The site on 4a-hydroxytetrahydrobiopterin dehydratase, from unclassified Nitrosomonadales, posed a mixed chemical problem. A strand offered backbone groups for hydrogen bonding, while the surrounding surface set hydrophobic side chains beside acidic ones, which are costly to strip of water. The starting design was a 73-residue minibinder. All structures and binding outcomes here were computed, not measured.

Target sequence: MKLNDKDINSALLDLDGWVIDGSRIKKIIPMYNWKGVMMLANAIGHIAERAWHHPDILLSFSSITVFLSTHDVGGISQKDIALAKKIDDLINWDPSKDDGSLEGNPLGSEHRYIAK

Starting binder sequence: GHLERYDFEATLYAPATDDVDLSEALARMLAFADAVLDAFEEAVGPEADPEVRIRWDGDILRLRLRLSYEREN

This is the structural model for those sequences.
Amino acid sequence: MKLNDKDINSALLDLDGWVIDGSRIKKIIPMYNWKGVMMLANAIGHIAERAWHHPDILLSFSSITVFLSTHDVGGISQKDIALAKKIDDLINWDPSKDDGSLEGNPLGSEHRYIAK
Amino acid sequence: GHLERYDFEATLYAPATDDVDLSEALARMLAFADAVLDAFEEAVGPEADPEVRIRWDGDILRLRLRLSYEREN
């Protein structure tokens, strides 16, 4: 079911950096390197396939832009909001701030790829 | 100076068959795009500017690769 503008704006408050872009929502994810861009694109593709709902994705050397919309309704639906939340969960997970079992990437490490 | 520009574009499609795993197809397409980027950089120079657009269009996965490189001579 297509969401109206009020419901979309309300849902965006619970998401991290997603904005309205015409009939879609969009997030730009800054990246440090092309290897990271390729790895994250694969992870998003996996999530989309598991969800059976797919974004459009634009990869650049230093960024990934994710676009979500629902073709069947000609706009934005709860499927788009739900998938955006899963993508945020993937991106915003910081292993070093859990229970200390995982250290995460070292500070200043060349292995970091999502620019926070 | 005068800028020289080098461009490359390719579009890849995953077959629309019952046995296609689209997430595996994506991984293969991205690996191919990366290999093309490496070959392009060997031909024209480092720091090529890649752009990849990915769309799931029904049961078909489409990837459009654009590469560009500019240098001042």

## Trial 1

Introducing Leu30 to Phe, Pro50 to Leu and Ile54 to Val into the binder gave far looser predicted binding. The original residues had touched target Met38, Trp34, Phe61, Ile57 and Leu59. No reliable complex emerged, so the loss could not be traced to one mutation.

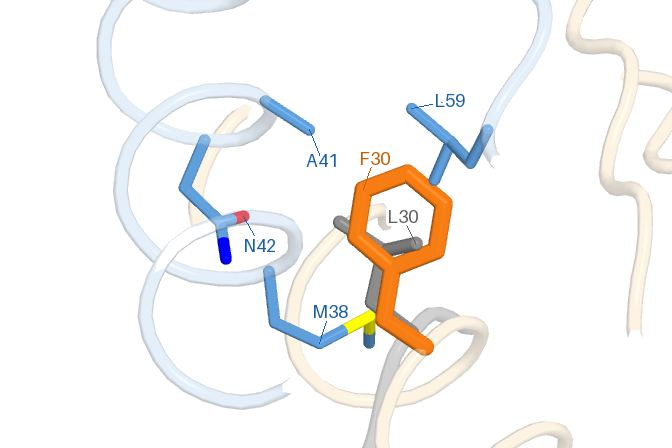
Leu30 to Phe, with the old side chain gray, the new one orange, and target Met38, Ala41, Asn42 and Leu59 blue. Here and below, any dashes link polar atoms that lie close in one sampled model; the description keeps to bonds found in a majority of the models.

## Trial 2

The Trp56 to Leu mutant was expected to bind far less avidly than the running best. From the binder's second strand, the indole had rested against target Gly45, His54, Pro55 and Ile57. The mutant could not be placed with confidence, suggesting that this particular design relied on that broad contact.

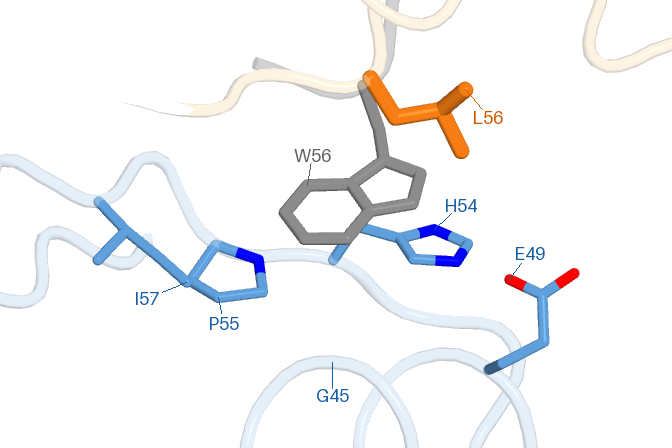
Trp56 to Leu, laid onto the earlier design's pose, near target Gly45, His54, Pro55 and Ile57.

## Trial 3

Ala25 to Thr with Asp34 to Gln probably improved binding, by a large computed margin, and the pair was carried forward. Both lay in the binder's first helix. Position 25 made no lasting target contact in either form, while Gln34 kept the hydrogen bond to target Trp34. A neutral amide may have suited that aromatic neighborhood better than a charge, though neither mutation was tested alone. Elsewhere, binder Asp18 and Leu22 reached target Trp52 and His54, respectively, and binder Trp56 left target Gly45 and Ile57.

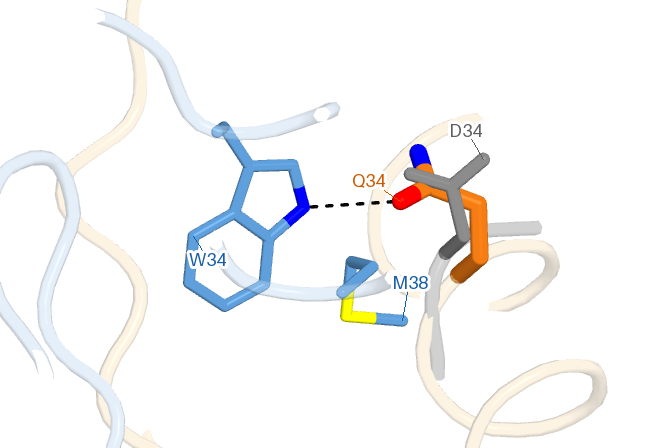
Asp34 to Gln beside target Trp34 and Met38.

## Trial 4

Leu22 to Tyr was favorable for predicted binding and joined the running best. In the first helix, leucine had touched target Glu49 and His54. Tyrosine lay against target Gly45, Ala48 and His54 and made a backbone hydrogen bond to Glu49, as did binder Ser23. The larger ring plausibly covered this patch better, although binder Asp18 lost target Trp52 and binder Trp56 lost target Pro55.

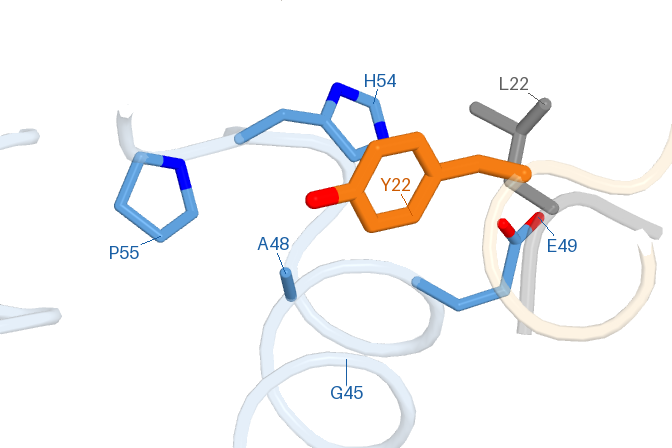
Leu22 to Tyr among target Gly45, Ala48, Glu49 and His54.

## Trial 5

When Leu26 to Lys, Pro50 to Gly and Glu51 to Ser went into the binder, predicted affinity fell sharply. Leu26 had grazed target Ala41 and Gly45, Pro50 had met target Trp34 and Phe61, and Glu51 had met target Leu58. No dependable pose remained. A charge near nonpolar surface or reduced strand packing could have been responsible.

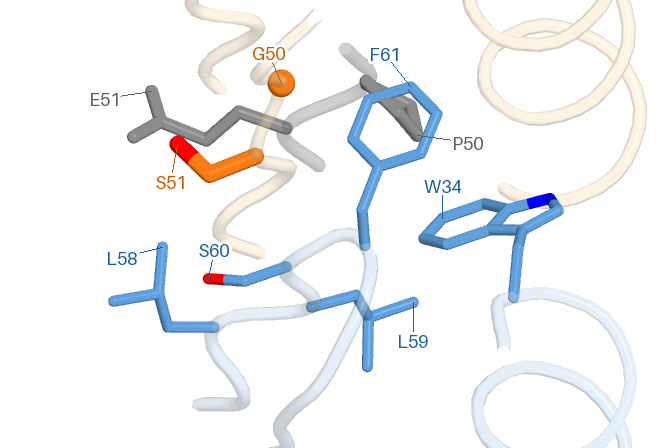
Pro50 to Gly and Glu51 to Ser near target Trp34, Leu58 and Phe61.

## Trial 6

Introducing Pro50 to Ala loosened modelled binding. Alanine retained target Phe61 but lost target Trp34, and the backbone hydrogen bond between binder Ser23 and target Glu49 disappeared. Proline's compact ring seemed to fit the two aromatic residues better than a methyl group did.

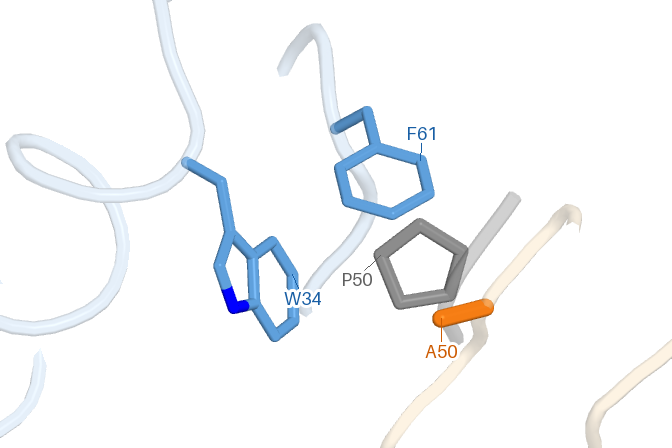
Pro50 to Ala beside target Trp34 and Phe61.

## Trial 7

The mutant carrying Ala14 to His, Asp21 to Gly and Glu70 to Asp was predicted to bind less avidly than the running best. Strand positions 14 and 70 had no persistent target contact, and Gly21 removed a loop charge close to target Glu49. Binder Tyr22 gained packing and a hydrogen bond with target Pro55, but binder Ile54 lost its packing against target Ile57 and Leu59. That loss may have outweighed any relief of repulsion, though its source was not isolated.

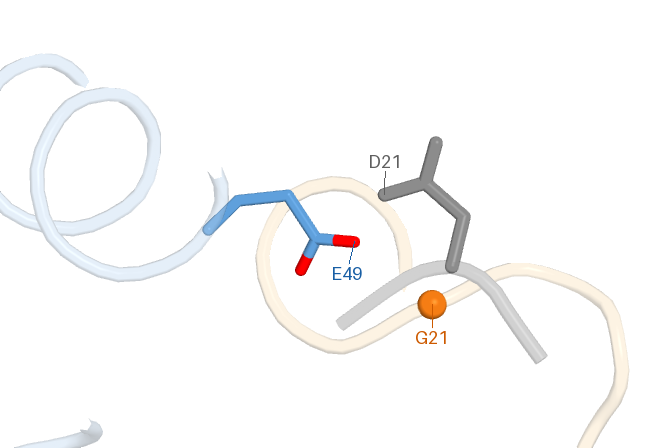
Asp21 to Gly near target Glu49.

## Trial 8

Asp18 to Ile probably made no real difference to binding, as modelled, and was not kept. This loop residue went from having no stable target contact to brushing target Trp52, apparently too lightly for the added hydrophobic surface to matter.

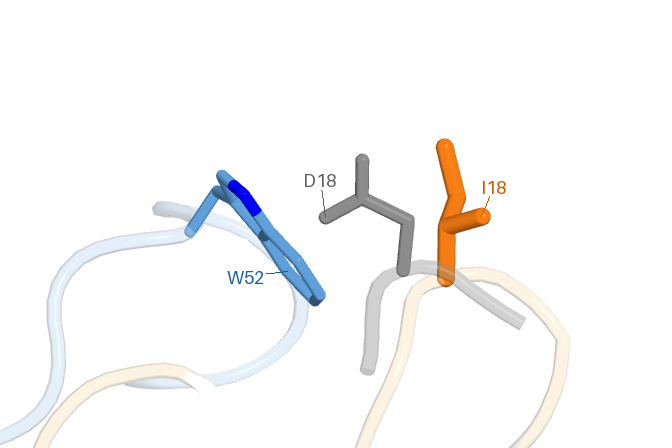
Asp18 to Ile near target Trp52.

## Trial 9

Pro46 to Gly with Arg55 to Phe was about neutral for predicted binding, leaving the running best unchanged. Loop position 46 stayed out of the interface, and Phe55 leaned on target Asp56 as arginine had. Binder Arg53 left target Leu58 and approached the like charge of target Arg24, with no evident net cost.

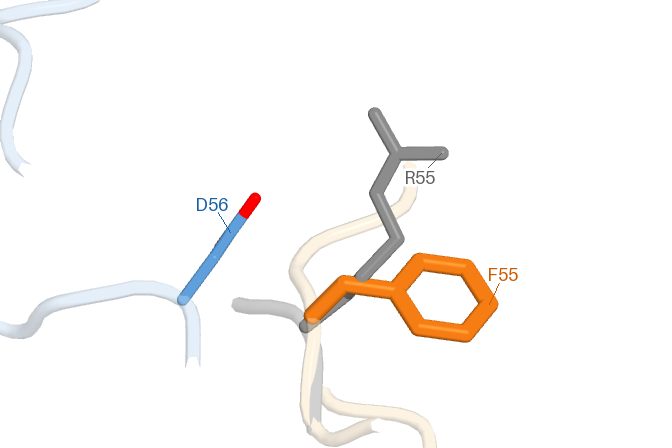
Arg55 to Phe beside target Asp56.

## Trial 10

With Ser23 to Thr, Ala27 to Ser and Val52 to Ala in the binder, computed affinity dropped steeply. Ala52 preserved the backbone hydrogen bond with target Leu59 but lost valine's packing against target Trp34 and Leu59. Binder positions 22 and 23 both lost their backbone hydrogen bonds to target Glu49, and Tyr22 left target Ala48. A new hydrogen bond from Ser27 to target Asn42 apparently could not compensate.

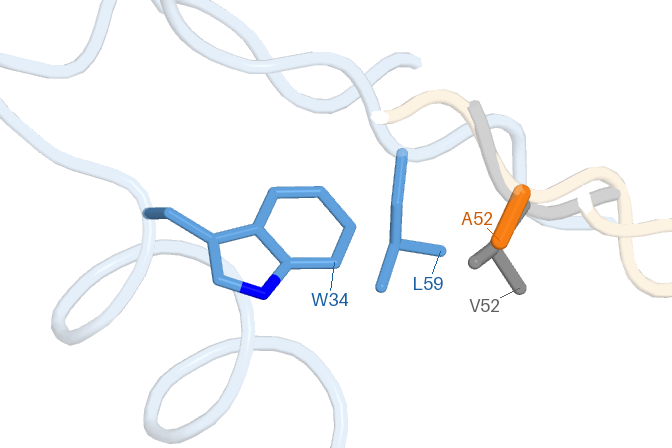
Val52 to Ala beside target Trp34 and Leu59.

## Trial 11

Introducing Leu30 to Phe, Leu37 to Asn and Arg55 to Lys gave much looser predicted binding. The two helix leucines had covered target Met38 and Trp34, and Arg55 had touched target Asp56. Crowding at position 30 or polarity at 37 might explain the loss, but no trustworthy complex was available to check.

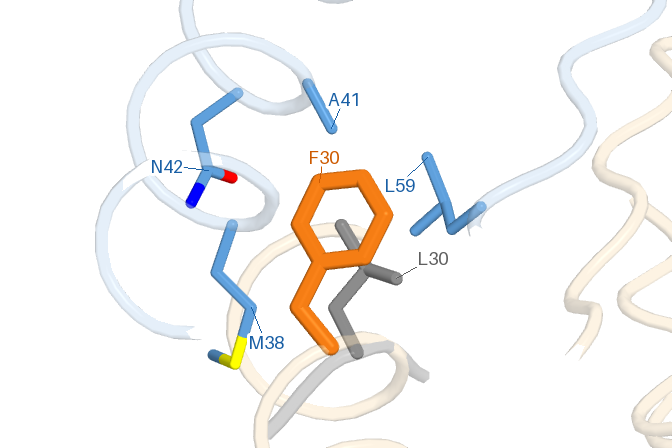
Leu30 to Phe near target Met38, Ala41, Asn42 and Leu59.

## Trial 12

The mutant combining Asp21 to Gly, Ser23 to Ala and Trp56 to Leu was expected to bind more avidly than the running best, and replaced it. Gly21 removed the like charge near target Glu49, while Ala23 kept its packing and backbone hydrogen bond there. Leu56 retained target His54, and binder Thr17 gained target Trp52.

Trp56 to Leu had been costly in trial 2, but Tyr22 now covered part of the indole's former patch, perhaps making it dispensable. Reduced repulsion may also have helped, although Gly21 had appeared in the weaker design of trial 7 and could not be credited alone.

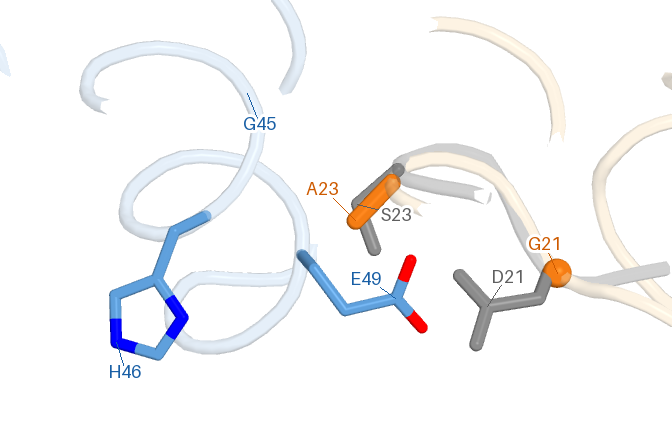
Ser23 to Ala and Asp21 to Gly near target Gly45, His46 and Glu49.

## Trial 13

Tyr22 to Lys, Ile54 to Trp and Arg55 to Gln together probably impaired binding, and the predicted loss was large. They removed the ring against target Gly45, Ala48 and His54, added bulk at target Ile57 and Leu59, and gave up the salt bridge Arg55 now made with target Asp56. Without a credible pose, these effects could not be separated.

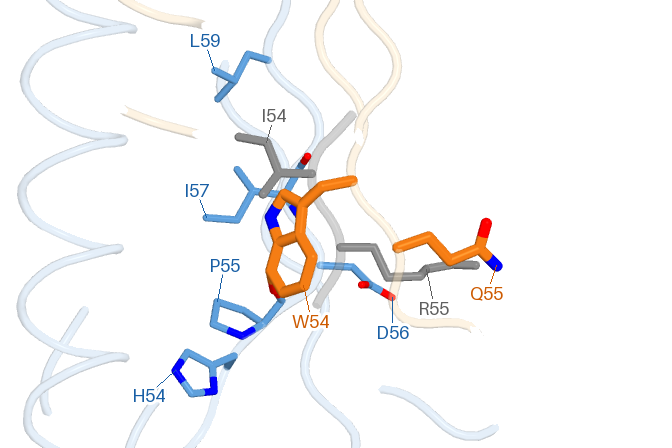
Ile54 to Trp and Arg55 to Gln near target His54, Asp56, Ile57 and Leu59.

## Trial 14

Pro50 to Trp was strongly unfavorable for modelled binding. Tryptophan kept target Trp34 and Phe61 and added Leu59 and Ser60. The binder's helix also gained contacts, although its Tyr22 lost target Ala48. The contacts did not explain so large a drop; proline's shape or backbone restraint may have mattered more than contact area.

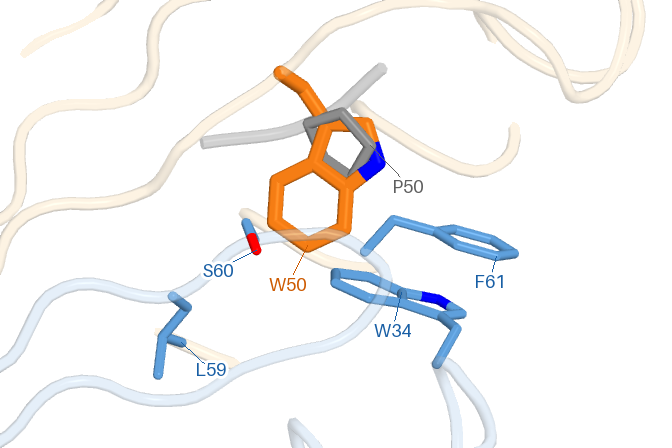
Pro50 to Trp among target Trp34, Leu59, Ser60 and Phe61.

## Trial 15

When Asp19 to Glu went into the binder, predicted affinity held, and the mutation was not retained. The charge was conserved, and neither loop residue engaged the target consistently.

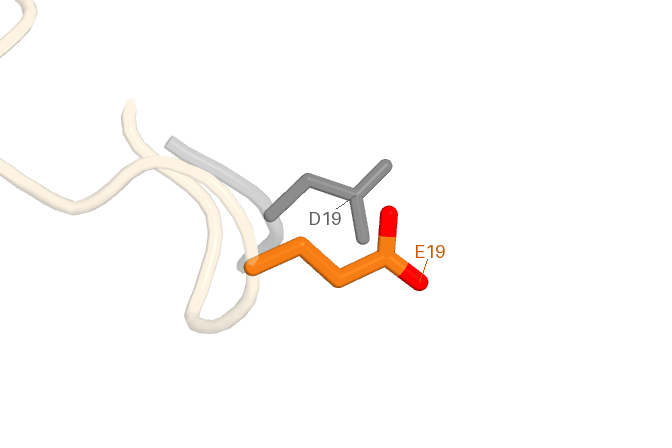
Asp19 to Glu, with no target residue close enough to draw.

## Trial 16

Introducing Val20 to Ala, Val36 to Leu and Arg55 to Phe left predicted binding roughly steady, and none was kept. Loop position 20 and helix position 36 remained outside the interface. Phe55 still touched target Asp56 without the salt bridge, suggesting that the charge pair contributed little.

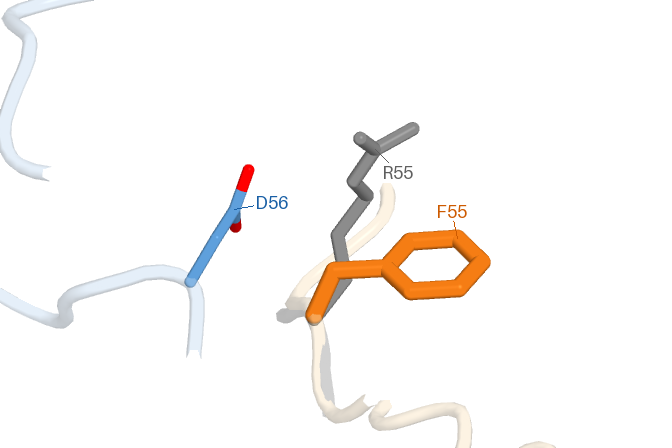
Arg55 to Phe next to target Asp56.

## Trial 17

The mutant with Glu51 to Tyr, Arg53 to Phe and Ile54 to Asn was predicted to bind far less avidly than the running best. Glu51 and Arg53 had both contacted target Leu58, and Ile54 had nestled against target Ile57 and Leu59. A polar amide may have suited that hydrophobic patch poorly, but the binder's placement was uncertain, and the new rings could have shared the blame.

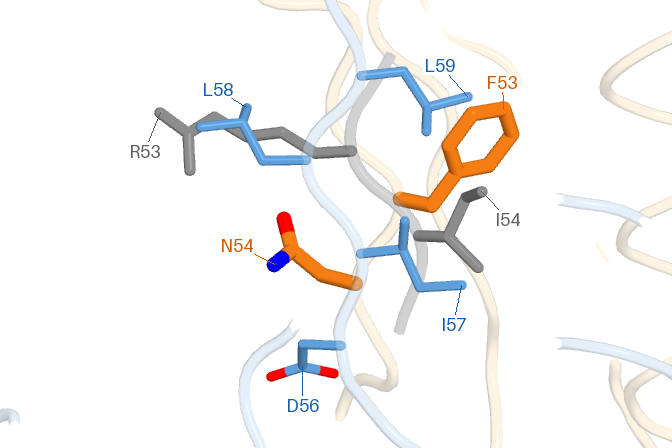
Ile54 to Asn and Arg53 to Phe near target Asp56, Ile57, Leu58 and Leu59.

## The final design and what the target favored

The overall best came from trial 12 and was predicted to bind far better than the start. It carried Asp21 to Gly, Leu22 to Tyr, Ser23 to Ala, Ala25 to Thr, Asp34 to Gln and Trp56 to Leu.

Final binder sequence: GHLERYDFEATLYAPATDDVGYAETLARMLAFAQAVLDAFEEAVGPEADPEVRIRLDGDILRLRLRLSYEREN

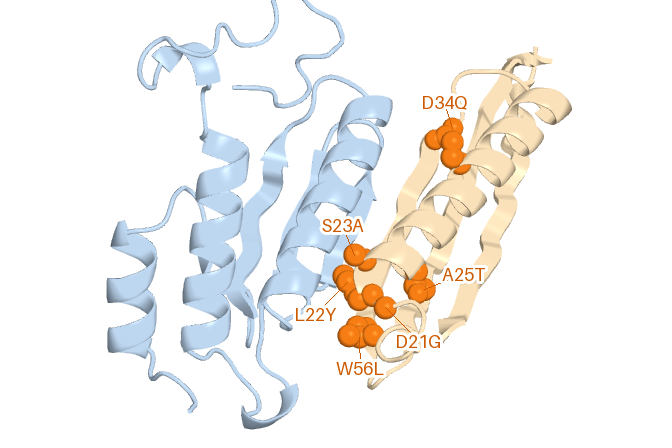
The final complex, with the target pale blue, the binder pale orange and side chains that differ from the start as orange spheres.

The predictions favored a binder strand paired through the backbones of Val52 and Ile54 with target Leu59 and Ile57, with branched hydrophobic side chains at both positions. Against target Trp34 and Phe61, binder Pro50 outperformed both a smaller and a larger residue. On the binder's helix, they favored aromatic Tyr22 against target Gly45, Ala48 and His54, a small residue at 23, leucines at 30 and 37 over target Met38 and Trp34, and a neutral hydrogen-bonding residue at 34. Of these preferences, only those at 22 and 50 were isolated by single mutations.

Binder position 55 tolerated losing its charge, while leucine at 56 and glycine at 21 succeeded only in combination, with Tyr22 and Ala23 present. The predictions disfavored combinations that shrank or enlarged the hydrophobic contacts at 30, 52 and 54, or put polar side chains at 26, 37 and 54.